User: The target is a bacterial histone family DNA-binding protein.

Target sequence: MNKTQFIRELQRELGNDVTSRQAEHALNAVLETIARAVRRRSLVKFRGFGTFRVKRRRARIVRHPENGGRLLVHESKTMKFRPSSLLWKE

Starting minibinder: SDDKFYKKIKKAAKDYIDAEDEEDEEEEEEEEEVTEEELAKYSSIARKILRFTFRKLSPDDLAKFLKLS

Computed backbone of the complex, before any changes:
Amino acid sequence: MNKTQFIRELQRELGNDVTSRQAEHALNAVLETIARAVRRRSLVKFRGFGTFRVKRRRARIVRHPENGGRLLVHESKTMKFRPSSLLWKE
Amino acid sequence: SDDKFYKKIKKAAKDYIDAEDEEDEEEEEEEEEVTEEELAKYSSIARKILRFTFRKLSPDDLAKFLKLS
Repeated sequence: MNKTQFIRELQRELGNDVTSRQAEHALNAVLETIARAVRRRSLVKFRGFGTFRVKRRRARIVRHPENGGRLLVHESKTMKFRPSSLLWKE
Repeated sequence: SDDKFYKKIKKAAKDYIDAEDEEDEEEEEEEEEVTEEELAKYSSIARKILRFTFRKLSPDDLAKFLKLS
């Protein structure tokens, strides 16, 4: 599902008096809040929804699989989400 | 007015977050008055968005939306 499709569905969930622009702004506000929380923390709980666990992998140098040269693997993050049973309620 | 809406949704969404690390820049700048009716309205909107987001998006899709890599 791409973001445009998601915003369209979200607009319907929020109600008829919400424009597509308003739904996008609201989504961006929520996404920014989530991003801010998970950037600085390895464990983030959303009450009633679930818990994120974020693993950070450090940048490192490895051998390139095709030419054997040095390759920089950039820092990355992986996320696991454990839903609360309350997420599906209502 | 758009700025006001955006900030109120962000604030309401933060109410659902319970993080182990300390909160870094929580500036107590609640200079604007918000009635309980407004708080309930924005909390309801934020809750709907959070529930819809977590139900509809896989963790991988959510990471893409957040640009976490």

Reply: All structures and binding effects here are computed predictions, not experimental measurements.

User: What do the binder edits Y6I and F54I do?

Reply: Predicted affinity falls sharply. Binder Y6 originally lies against target N28 and A29, and binder F54 sits among target I34, F46, F49, F52, F81 and L87. Isoleucine may underfill that aromatic pocket, but this design has no reliable pose, and either edit could be responsible.

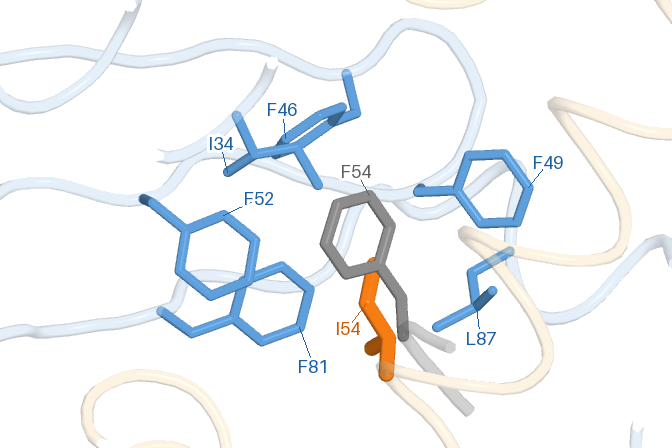
F54I beside target F46, F49 and F81, with the old side chain gray, the new orange and target residues blue. These views use one predicted model apiece and draw its polar contacts as dashes; the text counts only contacts that most of the models share.

User: What about D18E, K41F and L50M?

Reply: Predicted affinity rises, making this the incumbent. The longer binder E18 keeps its backbone hydrogen bond to target K45 and adds salt bridges to K45 and R47. Binder F41 gains contact with target D17, while M50 trades target V30 and I34 for F46, keeping F49. No edit can be credited alone.

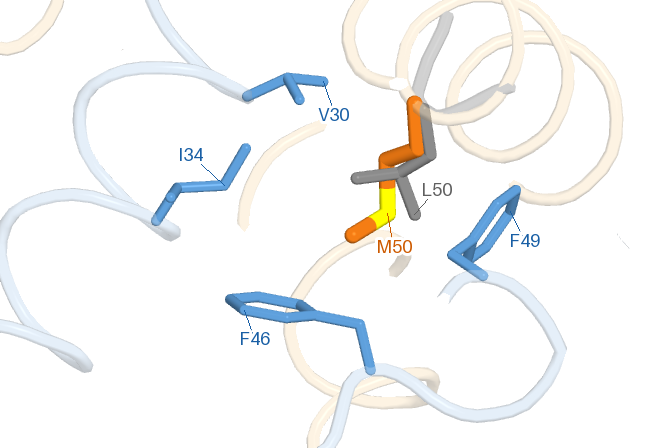
L50M with target V30, I34, F46 and F49.

User: And F52D with L62F?

Reply: There is a steep fall in predicted affinity, and the pose becomes uncertain. The incumbent's F52 covers target F6, E9, L10 and E13, and its L62 touches the target's own F52. Aspartate plausibly suits neither those greasy side chains nor the glutamates, though L62F may also hurt.

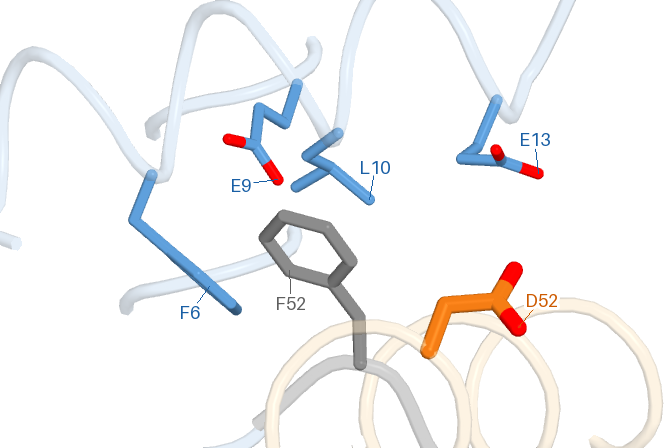
F52D with target F6, E9, L10 and E13.

User: How do A13T, I17A and L62W fare?

Reply: Predicted affinity falls. Binder T13 adds target V30, and W62 adds target F49, but shrinking binder I17 gives up target T33 and A37, leaving F46. That loss may outweigh the gains.

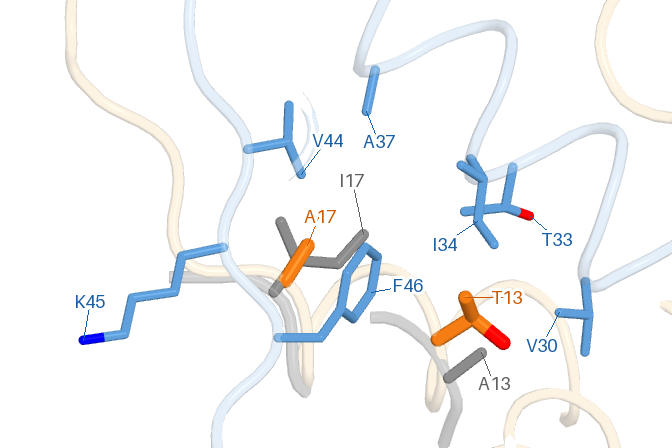
I17A and A13T with target V30, T33, A37 and F46.

User: Next, D21F and F54W?

Reply: Predicted affinity falls a long way, with no dependable pose. D21F removes a salt bridge to target R41, and tryptophan may be too bulky for the pocket around binder F54. Both smaller and larger replacements there accompany heavy losses, suggesting a close fit.

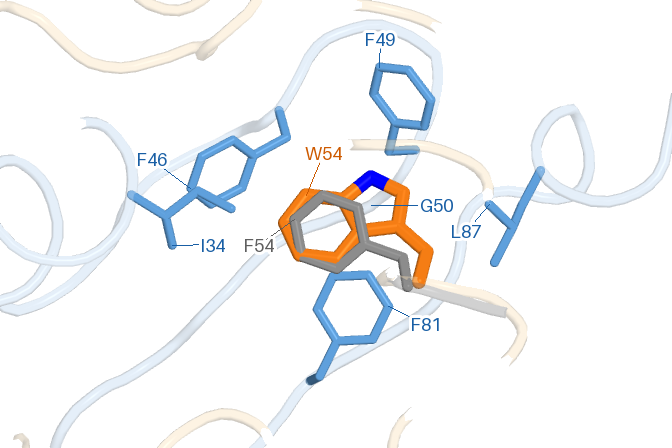
F54W laid onto the earlier pose, with target I34, F46, F49 and F81.

User: What happens with D21P and F52M?

Reply: Predicted affinity holds level, so the incumbent stays. Binder M52 reaches the same target residues as phenylalanine, suggesting that a flexible hydrophobic chain suffices. Binder P21 loses the bridge to target R41 without evident cost, which points toward F54W as the previous design's problem.

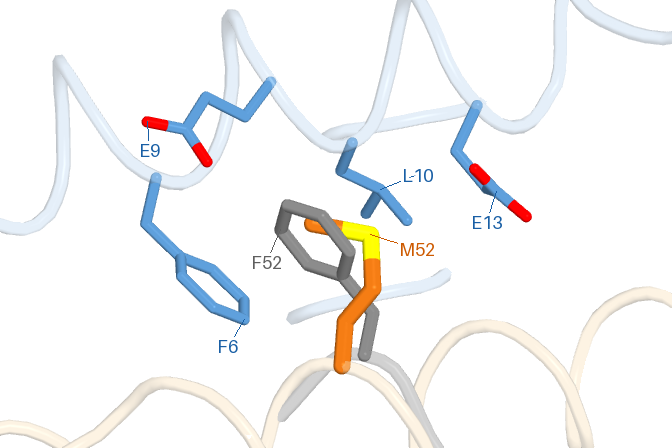
F52M with target F6, E9, L10 and E13.

User: And E18R, L66H and K67Q?

Reply: This design's predicted affinity falls steeply, and its placement is unresolved. Arginine replaces the binder acid paired with target K45 and R47, inviting repulsion. Histidine puts a polar ring where binder L66 meets target L31, I34 and A35. Binder K67 only grazes target R39, so it seems less important.

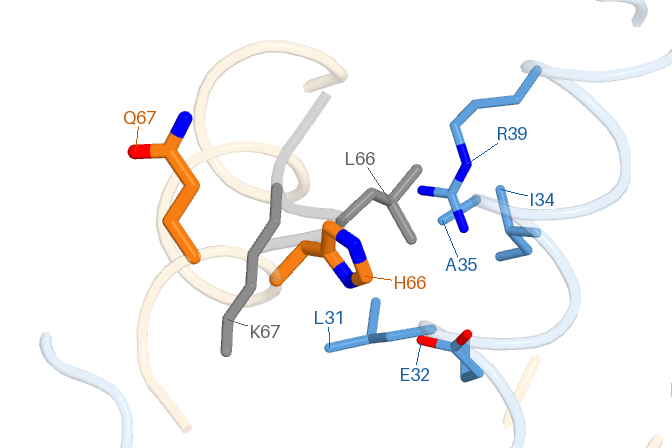
L66H and K67Q with target L31, I34, A35 and R39.

User: What of I9L, K10D and A63T?

Reply: Predicted affinity falls sharply. Binder D10 turns a like-charge encounter with target R36 into a salt bridge and hydrogen-bonds to target T33. However, binder L9 swaps target A29 for V30, T63 loosens from target M79, and binder D2 and F5 lose contacts with target R21, Q22 and H25. The first helix may be seated less well.

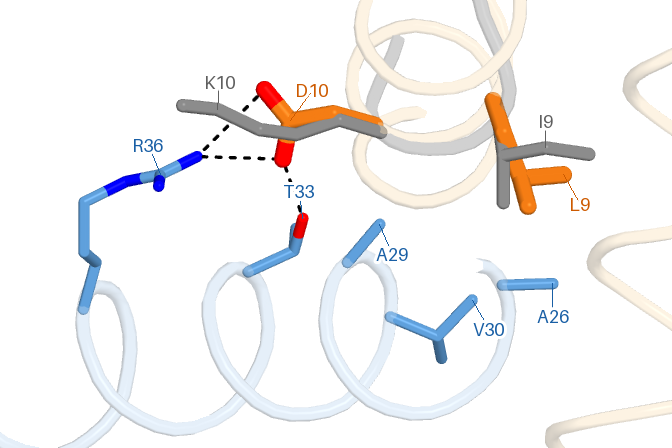
I9L and K10D with target A26, A29, V30, T33 and R36.

User: How about E18Y with L66W?

Reply: Together they bring a large fall in predicted affinity. Binder Y18 keeps the backbone bond to target K45 but cannot form salt bridges. Binder W66 gains target V38 and M79 while losing L31 and the backbone bond to R39, perhaps because the ring needs more room.

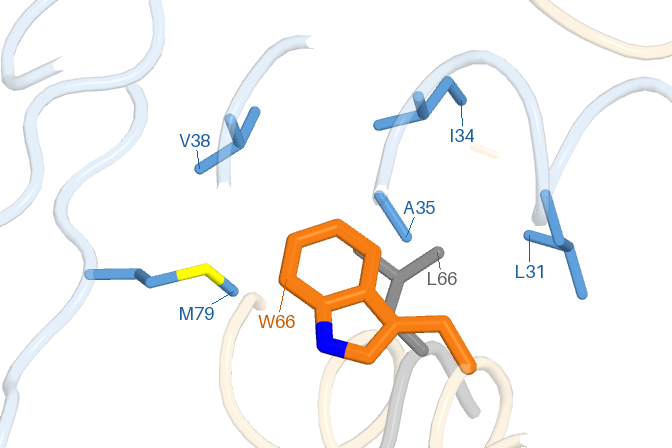
L66W with target L31, I34, A35, V38 and M79.

User: And I45M, K67Y and S69E?

Reply: Predicted affinity is essentially unchanged. Binder I45 rests on target D17 and V18, whereas methionine only brushes V18 and A26. Binder positions 67 and 69 make little contact before or after, so these sites appear tolerant.

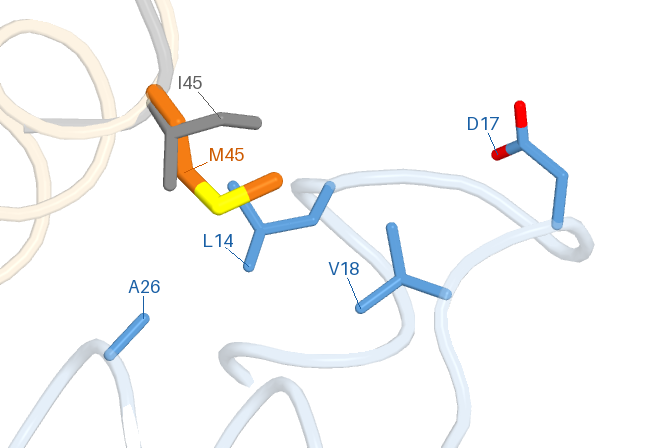
I45M with target L14, D17, V18 and A26.

User: What do A19E and S69L do?

Reply: They leave predicted affinity about the same, and the incumbent stands. Binder E19 turns simple contact with target R41 into a salt bridge, and L69 settles against target K77. These contacts may be too exposed to water to add much.

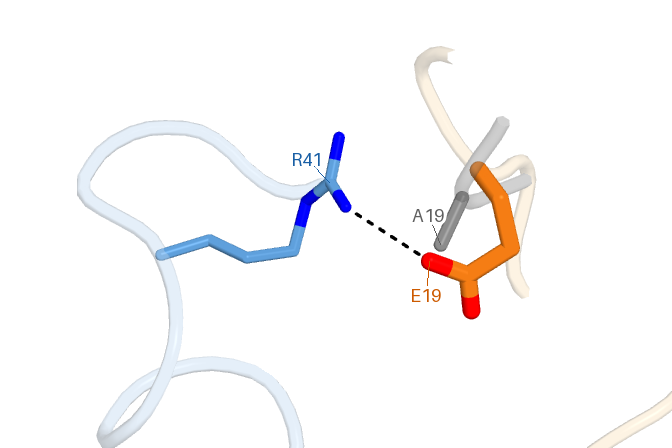
A19E with target R41.

User: Next, Y16W, L66T and K67Y?

Reply: Predicted affinity falls heavily, and no trustworthy pose emerges. Tryptophan may crowd the spot where binder Y16 lies on target F49 and pairs backbones with R47. Threonine offers less hydrophobic surface than binder L66. K67Y appears in an earlier neutral design, making it the least likely cause.

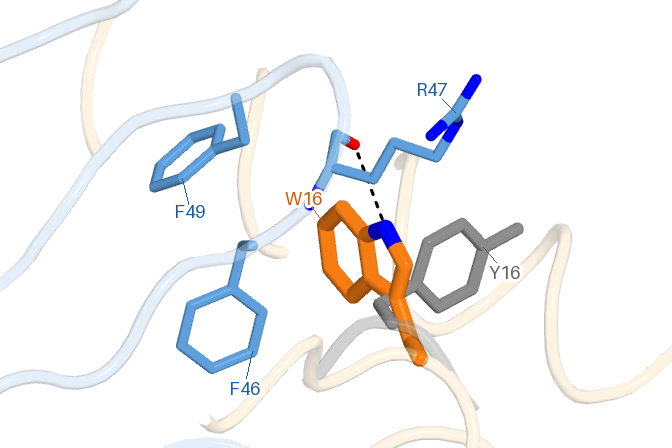
Y16W with target F46, R47 and F49.

User: And K10L with L66Y?

Reply: Predicted affinity falls far below the incumbent's, leaving the pose in doubt. Removing the binder's positive charge near target R36 seems harmless in principle, so suspicion rests on tyrosine against target L31, I34 and A35. Every replacement of binder L66 accompanies a large loss, though always alongside other edits.

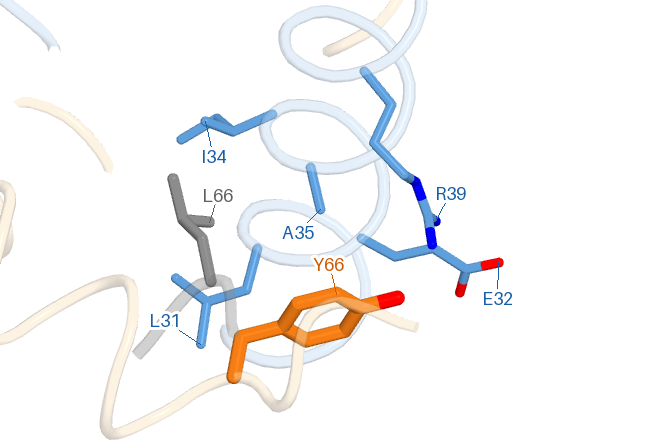
L66Y with target L31, I34, A35 and R39.

User: What about E22P, R47W and L62V?

Reply: Predicted affinity falls. Binder W47 gains firmer contact with target G48 and F49, but the shorter V62 leaves target F52 and only skims L31. Binder position 22 makes no lasting contact either way, although proline could disturb its helix.

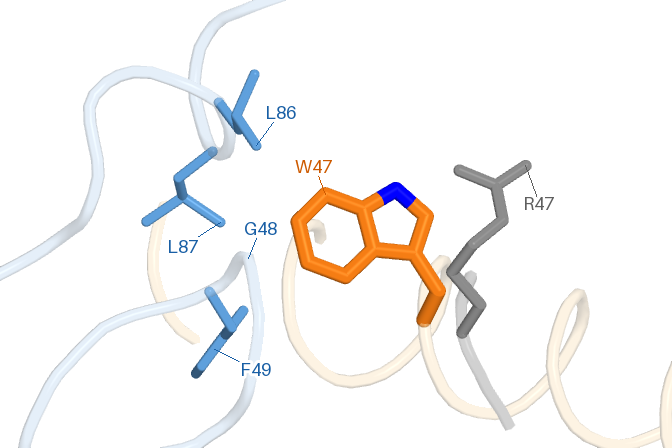
R47W with target G48, F49, L86 and L87.

User: How do Y16D, F41E and L68Q fare?

Reply: The fall in predicted affinity is large. Binder D16 keeps the backbone bond to target R47 but loses F49, E41 leaves target D17, and Q68 abandons target V38 and M79. Each edit makes a hydrophobic side chain polar, probably sacrificing buried surface.

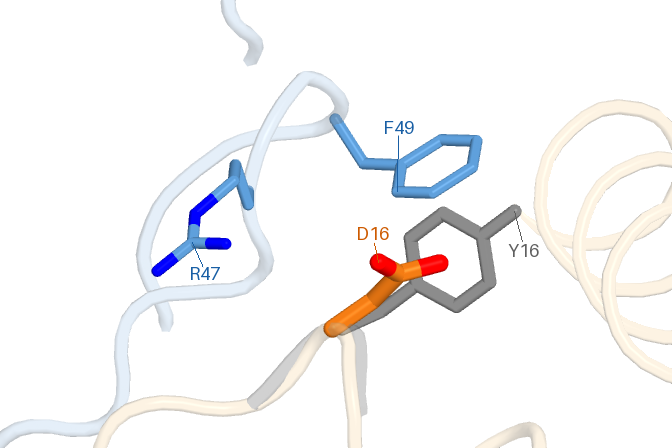
Y16D with target R47 and F49.

User: And F52M, P59V and F65W?

Reply: Predicted affinity rises, and this becomes the incumbent. Binder V59 sits more firmly on target M79 than proline does. Binder W65 keeps target N2, K3 and F6 but loses L31, while M52 keeps target F6, E9 and L10 but loses E13. Binder L68 also reaches target F52. Since F52M features in a neutral design, the other edits are likelier contributors.

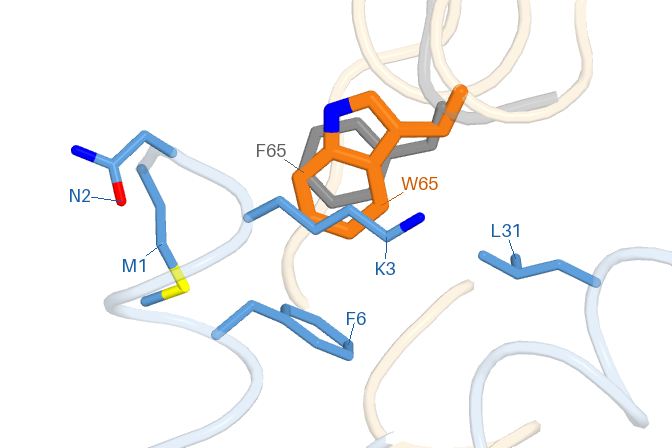
F65W with target M1, N2, K3, F6 and L31.

User: What happens with K14L and E20L?

Reply: Predicted affinity falls. Binder L14 remains marginal, near target T33 and R36, while position 20 goes from no stable contact to touching target F46 and F49. Binder E18, F41 and L68 each lose a contact, so the new packing may come at the expense of the existing fit.

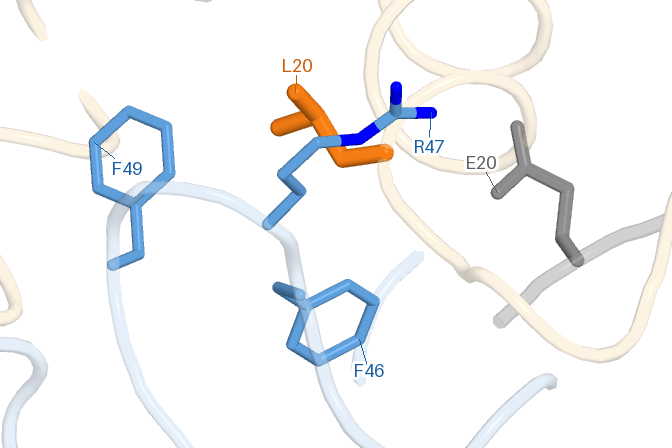
E20L with target F46, R47 and F49, the old binder laid onto the new pose.

User: And A19G with D61E?

Reply: Predicted affinity rises, giving a new incumbent. Binder D61 hardly reaches target M1, whereas the longer glutamate hydrogen-bonds to its backbone. Binder G19 largely releases target R41, and E18 takes over the backbone hydrogen bond to it, perhaps helped by glycine's flexibility. Either edit could supply the gain.

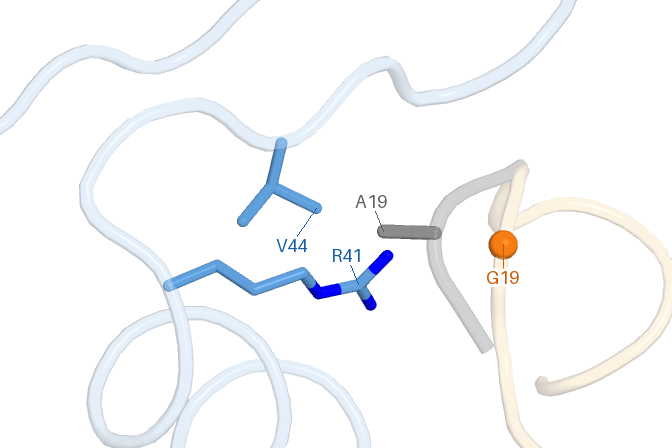
A19G with target R41 and V44.

User: Which design is best overall?

Reply: This last one, with a confidently modelled interface and predicted affinity far above the start's. It carries D18E, A19G, K41F, L50M, F52M, P59V, D61E and F65W.

Final sequence: SDDKFYKKIKKAAKDYIEGEDEEDEEEEEEEEEVTEEELAFYSSIARKIMRMTFRKLSVDELAKWLKLS

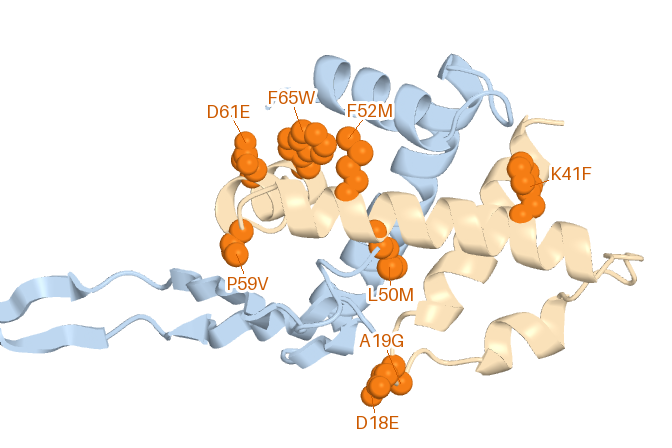
The final complex, with the target pale blue, the binder pale orange and side chains that differ from the start as orange spheres.

User: What does this target want from a binder?

Reply: The predictions favor well-fitted hydrophobic side chains, although grouped edits leave individual roles inferred. Binder F54 suits the aromatic pocket of target F46, F49 and F81, with M50 alongside. Binder L66 suits target L31, I34 and A35, and phenylalanine or methionine at binder 52 covers target F6 and L10. Binder Y16, I17, V59, L62, W65 and L68 extend the packing.

Among polar contacts, the predictions favor backbone pairing from binder 16 and 18 to target R47 and K45, with glutamate at 18 facing those basic residues. They disfavor resizing binder 54 or 66, an acid at 16 or 52, and losing the acid at 18. An added salt bridge or larger ring does not by itself ensure higher predicted affinity, especially when existing contacts are lost.